# Side-chain chemistry at a minibinder interface with YsiG

A surface that mixes charged and greasy side chains poses a double problem: a binder must cover the nonpolar groups without stranding the charges away from water or a partner. The site studied here, on the UPF0213 protein YsiG from Lactococcus lactis, was of this kind, with lysines scattered among aromatic and other uncharged residues.

Target sequence: MNQYFTYILQCSDKTLYCGYTTDLEKRLATHNSGKGAKYTKTRLPVKLLASVDFDNKNDAMSCEWWFKHKLVRKQKLSLIKNDLIKEKFIEYLELKQKKNIHLK

Starting three-helix minibinder: MTEEEIDAKTDEYERQLDDIMTRVMRHNLGQRLKNQFFDNYAKARELLEEIADYDDPEKAFEIIAAYIKKAKELVDIAEAEERERLRAAQ

Computed backbone of the complex, before any changes:
């Protein structure tokens, strides 16, 4: 089983939480039991809004970072609504890779 | 360790991991260093996310700190290599 996930939760205060896991069901249960991240512990219950699967952990953790740092809330909600997270992340990687090749 | 101490140390290590991930993503690392970075980063992340399952959280944090230290060293090397590539390309 080589599935790695970037996932997005909606917290009870309507804020978003983005994380990485290899087991979505287990991780969601951990959050809702109050044993997850400090952010979600005070904002229960949480629900899964979106997940993106990858065949490697590097991409899943990079997607998590990108979602958290390169997007504002309006963009995050738009990508979730339109199911475009993976596509836009891959586009980001391709642009970054082209810059890397150009600079080498 | 108390639960408050565990939470505080978890927060600190999460901040360190986020900082070094930001450094990695800001720069264009060579594939070999990138793979080594993610091996250490992922181990630290995975252990930290399961900290509540450890009988000895102080020992777990020592192990996590070692992975964070290695990941930081790899980013330092990668950034130094990037600076040299940019200088040579001018």
């Amino acid at each position: 089983m080589n599935q790695y996930f970037t996932y997005i939760l909606q917290c009870s205060d309507k804020t978003l939480y983005c994380g990485y896991t290899t087991d979505l069901e287990k991780r969601l249960a951990t959050h809702n039991s109050g044993k997850g991240a400090k952010y979600t512990k005070t904002r229960l219950p949480v629900k899964l809004l979106a997940s993106v699967d990858f065949d490697n952990k590097n991409d899943a953790m990079s997607c998590e970072w990108w979602f958290k740092h390169k997007l504002v809330r309006k963009q995050k909600l738009s990508l979730i609504k339109n199911d475009l997270i993976k596509e836009k992340f891959i586009e980001y990687l391709e642009l970054k890779q082209k810059k890397n090749i150009h600079l080498k | 360790m108390t639960e408050e101490e565990i939470d505080a140390k978890t927060d600190e290590y999460e901040r360190q991991l986020d900082d070094i991930m930001t450094r990695v993503m800001r720069h264009n690392l060579g594939q070999r260093l990138k793979n080594q970075f993610f091996d250490n980063y992922a181990k630290a992340r995975e252990l930290l996310e399961e900290i509540a399952d450890y009988d000895d959280p102080e020992k777990a944090f020592e192990i996590i700190a070692a992975y964070i230290k290695k990941a930081k060293e790899l980013v330092d090397i990668a950034e130094a290599e990037e600076r040299e590539r940019l200088r040579a390309a001018q």

All structures and binding outcomes were computer predictions, not measurements. Each round edited the baseline, meaning the best design so far.

## Round 1: D to V at position 7

Binder D7, in helix 1, formed a salt bridge with target K41. The edit did essentially nothing to predicted binding, and the baseline stayed. V7 packed against target K38, which lost its salt bridge to binder D11, so nonpolar contact may have offset the lost charge pairs.

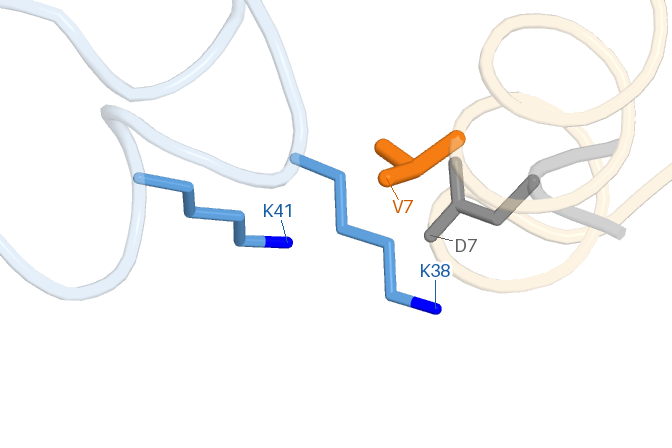
D to V at position 7 near target K38 and K41, with the old side chain gray, the new one orange and target residues blue. These views use one predicted model apiece and draw its polar contacts as dashes; a bond that most other predictions lack is treated as absent in the text.

## Round 2: M to F at position 25

Binder M25, in helix 1, lay against target S62 and W65. The variant was predicted to perform worse than the baseline. F25 kept both partners and added target Y92 and K96, but binder M21 lost target S62 and binder H27 lost its backbone hydrogen bond to K96. The rigid ring probably disturbed its neighbours.

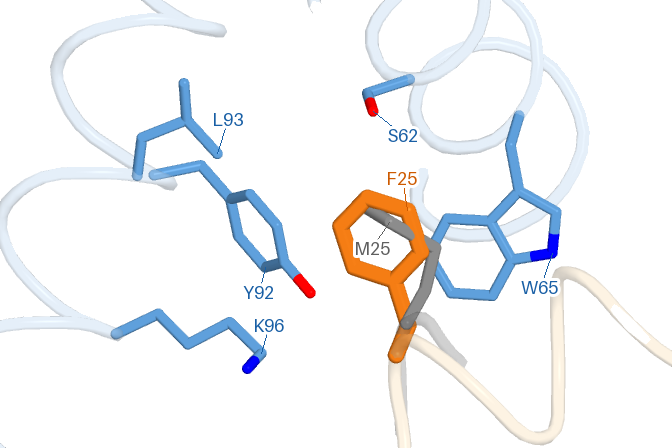
M to F at position 25, with target S62, W65, Y92 and K96.

## Round 3: N to L at position 28, N to H at 35, E to W at 49

Binder loop residue N28 rested on target N100. In helix 2, N35 grazed target N58, and E49 grazed target Y20 and R27. The modelled hold was looser than the baseline's. L28 packed against target K96 and N100, W49 covered target Y20, T21 and R27, and H35 had no stable partner. The added contacts did not explain the loss.

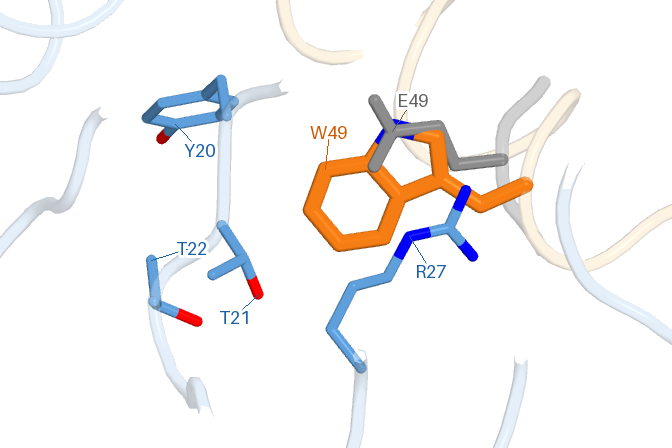
E to W at position 49, with target Y20, T21, T22 and R27.

## Round 4: T to L at position 22, N to T at 35, R to M at 45

Binder T22, in helix 1, packed against target W65 and hydrogen-bonded to it. In helix 2, N35 brushed target N58, and R45 formed a salt bridge with target E64. The variant showed a large loss of predicted affinity against the baseline. L22 kept only the packing, T35 had no stable partner, and M45 lay on target M61. Binder D18 also lost its hydrogen bond to target H69. Losing these polar links plausibly hurt, though no edit was isolated.

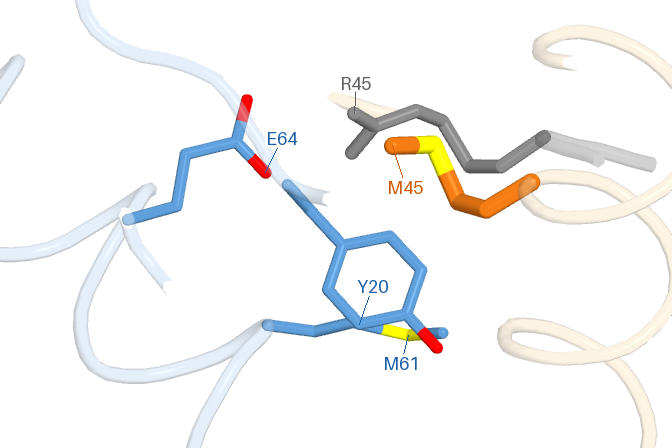
R to M at position 45, with target Y20, M61 and E64.

## Round 5: D to Q at position 39

Binder D39, in helix 2, only skimmed target K57. Predicted binding was essentially unchanged from the baseline. Q39 made no lasting contact, suggesting that little had been at stake.

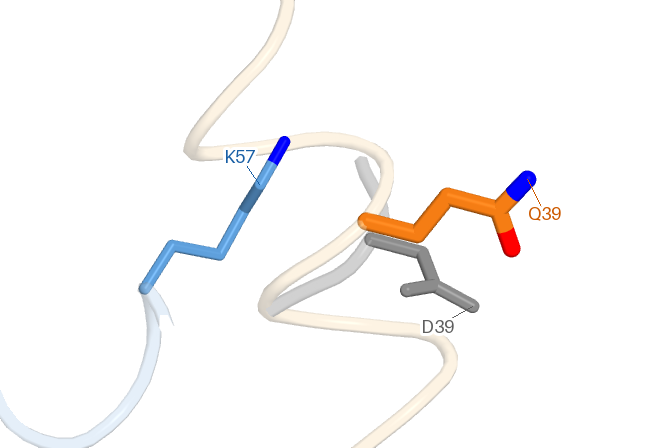
D to Q at position 39, with target K57.

## Round 6: V to W at position 24, E to V at 49, L to W at 86

These binder residues, one per helix, made marginal contacts: V24 with target K96, E49 with target Y20 and R27, and L86 with target L103. The variant was predicted to perform on par with the baseline and was not kept. W86 settled against target K104, while W24 and V49 stayed peripheral, perhaps burying too little to matter.

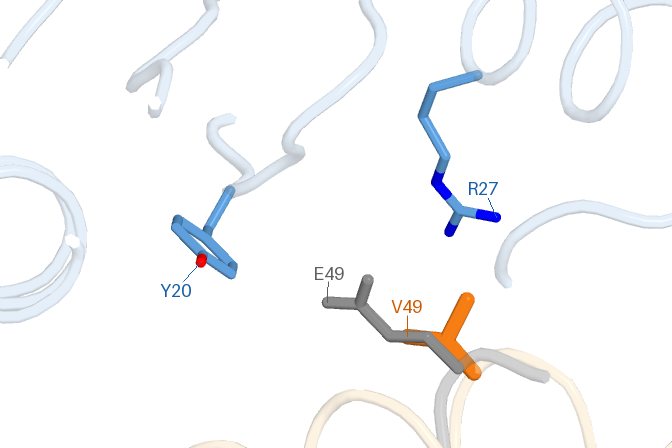
E to V at position 49, with target Y20 and R27.

## Round 7: E to I at position 79

Binder E79, in helix 3, had no stable target contact. The modelled hold was slightly firmer, and the variant became the baseline. I79 had no partner either, so contacts did not explain the gain.

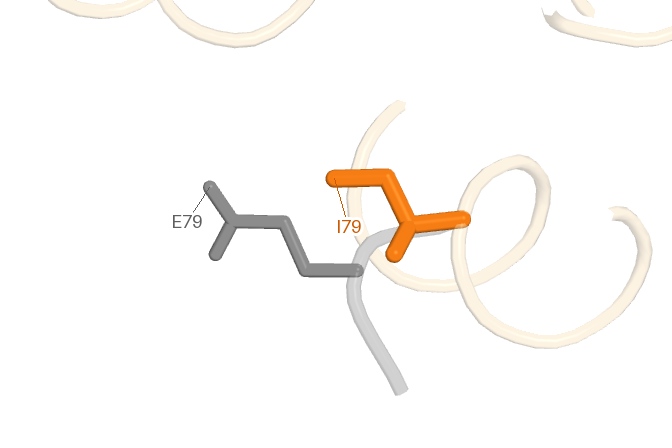
E to I at position 79, with no target residue near enough to draw.

## Round 8: Q to Y at position 31

Binder Q31, in helix 2, lightly touched target N58. The variant lost predicted affinity relative to the baseline. Y31 packed against target Q97 and hydrogen-bonded to it, but binder M21, H27 and N28 lost their respective links to target S62, K96 and N100. That rearrangement may have cost more than the ring supplied.

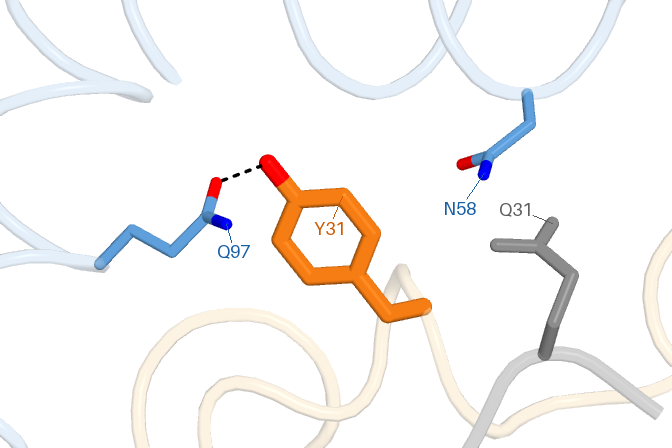
Q to Y at position 31, with target N58 and Q97.

## Round 9: R to Y at position 45

Binder R45 paired with the charge of target E64. The edit improved predicted binding and entered the baseline. Y45 hydrogen-bonded to target E64 and the backbone of target Y20, and packed against both residues. Tyrosine probably suited this spot by combining a polar tip with a broad packing surface.

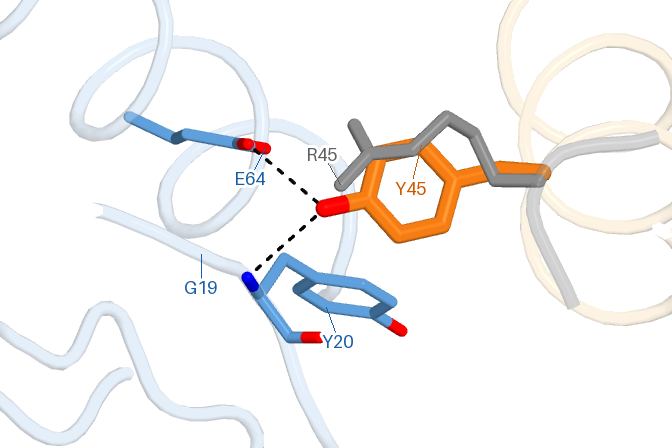
R to Y at position 45, with target G19, Y20 and E64.

## Round 10: E to F at position 49, D to S at 53, A to V at 60

Binder E49 now packed against target R27 and formed a salt bridge with it, while D53 (helix 2) and A60 (helix 3) lacked stable target contacts. The variant was predicted to outperform the baseline, and all three edits were carried forward. F49 nestled against target R27, T30, H31, G36 and A37, and binder E46 took over the salt bridge. S53 and V60 remained unengaged, making the ring the likeliest contributor, though it was never tested alone.

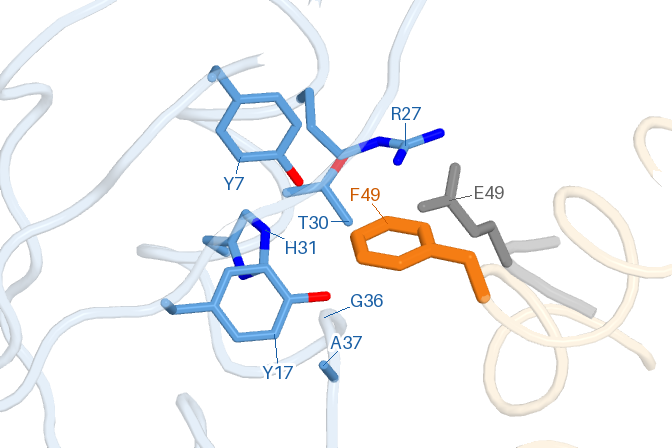
E to F at position 49, with target R27, T30, H31, G36 and A37.

## Round 11: R to L at position 26

Binder R26, in helix 1, grazed target H102. The modelled hold was neither firmer nor looser than the baseline's. L26 merely brushed target K96, consistent with a peripheral position.

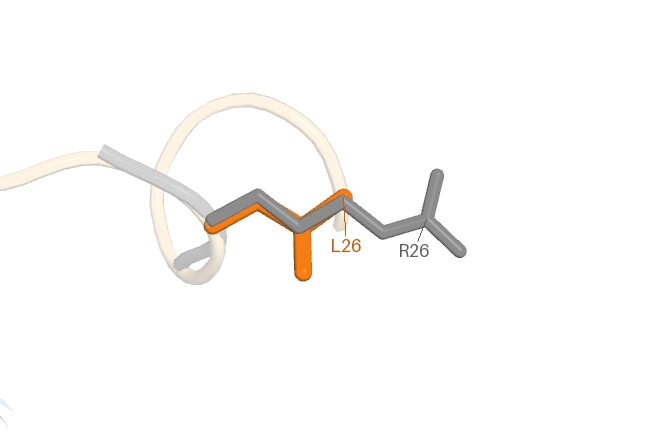
R to L at position 26, with no target residue near enough to draw.

## Round 12: E to K at position 3, R to H at 26, D to N at 39

Binder E3, in helix 1, had no stable partner, R26 skimmed target H102, and D39 now formed a salt bridge with target K57. Predicted affinity stayed near the baseline's. K3 approached the like-charged target K41, H26 grazed target W65 and K96, and N39 hydrogen-bonded to K57. Water may have screened these changes in charge.

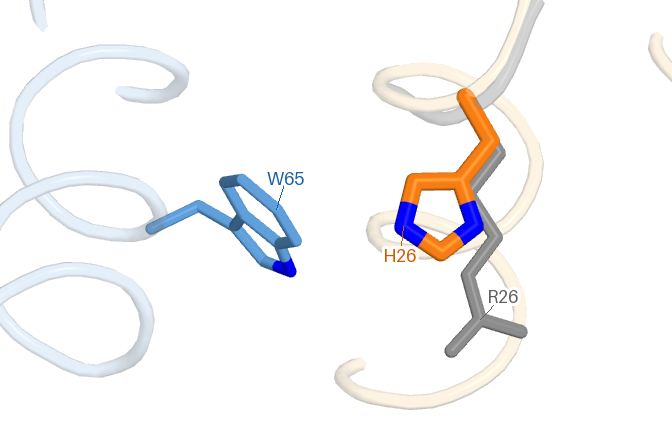
R to H at position 26, with target W65.

## Round 13: Y to R at position 45

Binder Y45 hydrogen-bonded to target Y20 and E64, and packed against both and target M61. The reversal did essentially nothing to predicted binding, so the baseline kept tyrosine. R45 regained the E64 salt bridge and lay on M61. Tyrosine's earlier advantage apparently depended on the surrounding design.

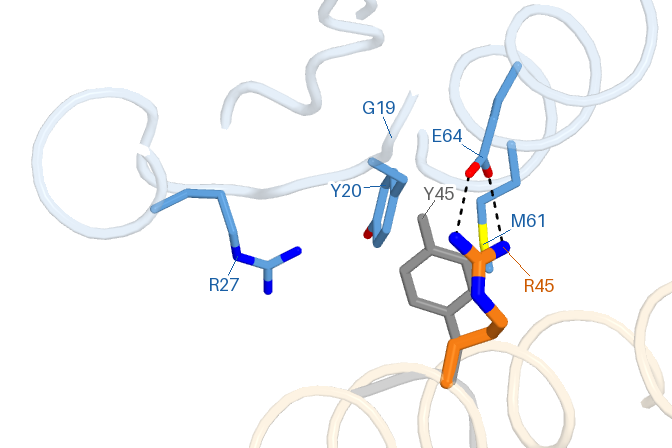
Y to R at position 45, with target Y20, M61 and E64.

## Round 14: E to W at position 46

Binder E46, in helix 2, formed a salt bridge with target R27. The variant was predicted to perform about as well as the baseline, which stayed. W46 spread across target Y20, T21, T22 and R27, possibly an even trade of charge pairing for packing.

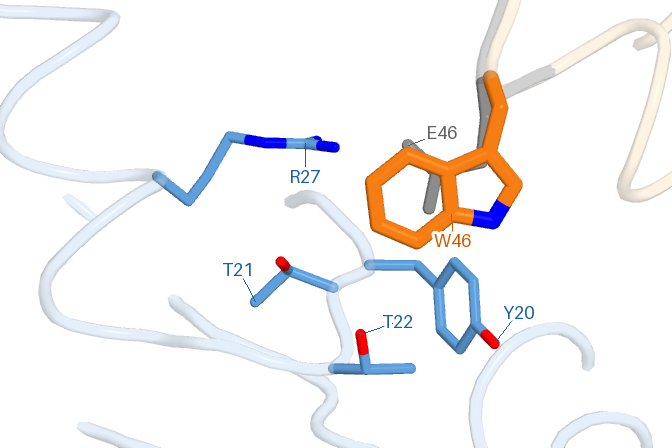
E to W at position 46, with target Y20, T21, T22 and R27.

## Round 15: M to L at position 25, Y to Q at 45, E to N at 82

Binder M25 contacted target S62 and W65, Y45 engaged target Y20, M61 and E64, and E82 (helix 3) grazed target N100 and H102. The modelled hold was far looser than the baseline's. L25 kept W65 and gained a backbone hydrogen bond to target K96, Q45 retained only an E64 hydrogen bond, and N82 had no partner. Packing on S62 and the bond from binder D18 to target H69 disappeared. Thinner packing on two helices probably hurt, although blame could not be divided.

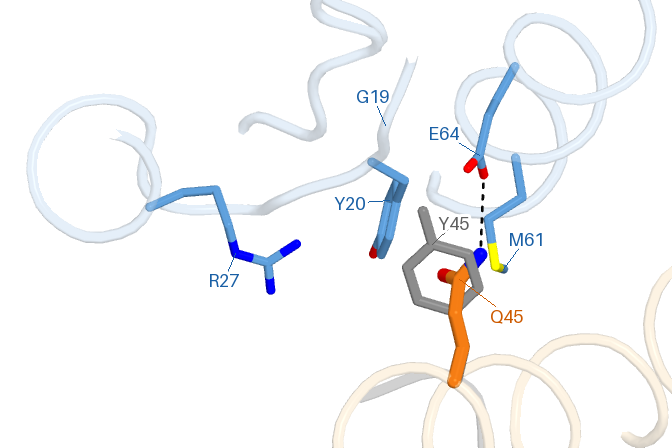
Y to Q at position 45, with target Y20, M61 and E64.

## Round 16: N to Q at position 28

Binder N28 hydrogen-bonded to target K96 and rested on target N100. The variant showed no real change in predicted affinity from the baseline. Q28 bonded to the K96 backbone and packed against both partners, so the longer amide apparently did the same job.

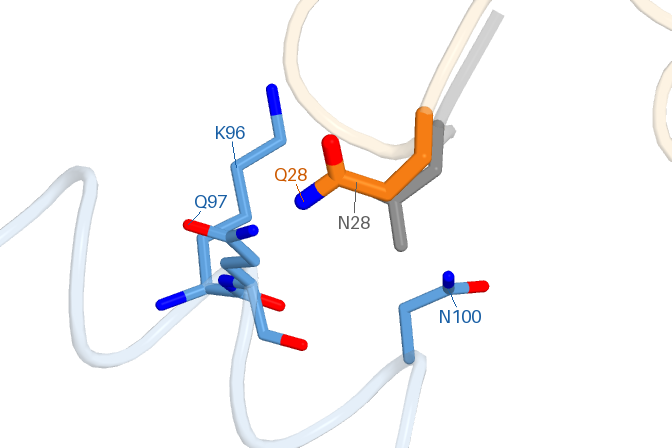
N to Q at position 28, with target K96, Q97 and N100.

## The final design and what the predictions favored

The best design came from round 10 and carried Y45, F49, S53, V60 and I79. Its predicted binding was far better than the starting design's, and its interface was modelled with confidence.

Final sequence: MTEEEIDAKTDEYERQLDDIMTRVMRHNLGQRLKNQFFDNYAKAYELLFEIASYDDPEKVFEIIAAYIKKAKELVDIAIAEERERLRAAQ

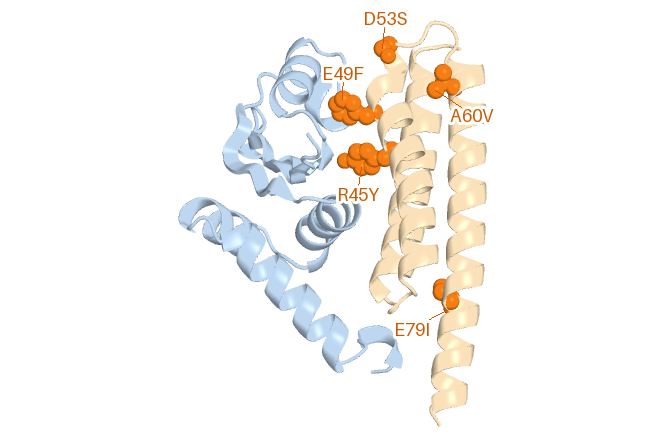
The final complex, with the target pale blue, the binder pale orange and side chains that differ from the start as orange spheres.

On binder helix 1, the predictions favored flexible nonpolar M21 and M25 against target S62 and W65, with hydrogen bonds from T22 to W65 and from D18 to target H69. On helix 2, F38, Y41 and A42 covered target M61, though they were never varied. Position 45 favored tyrosine or arginine, each able to pack while bonding to target E64. Position 49 did best with phenylalanine against target T30, H31, G36 and A37, albeit alongside other edits. Either amide served at loop position 28, and the salt bridges from binder positions 7, 39 and 46 were replaceable.

The predictions disfavored the rings tried at binder positions 25 and 31, and the combinations placing methionine or glutamine at 45. Every variant that parted binder M21 from target S62 fared worse, which argued against adding contacts at the expense of that packing.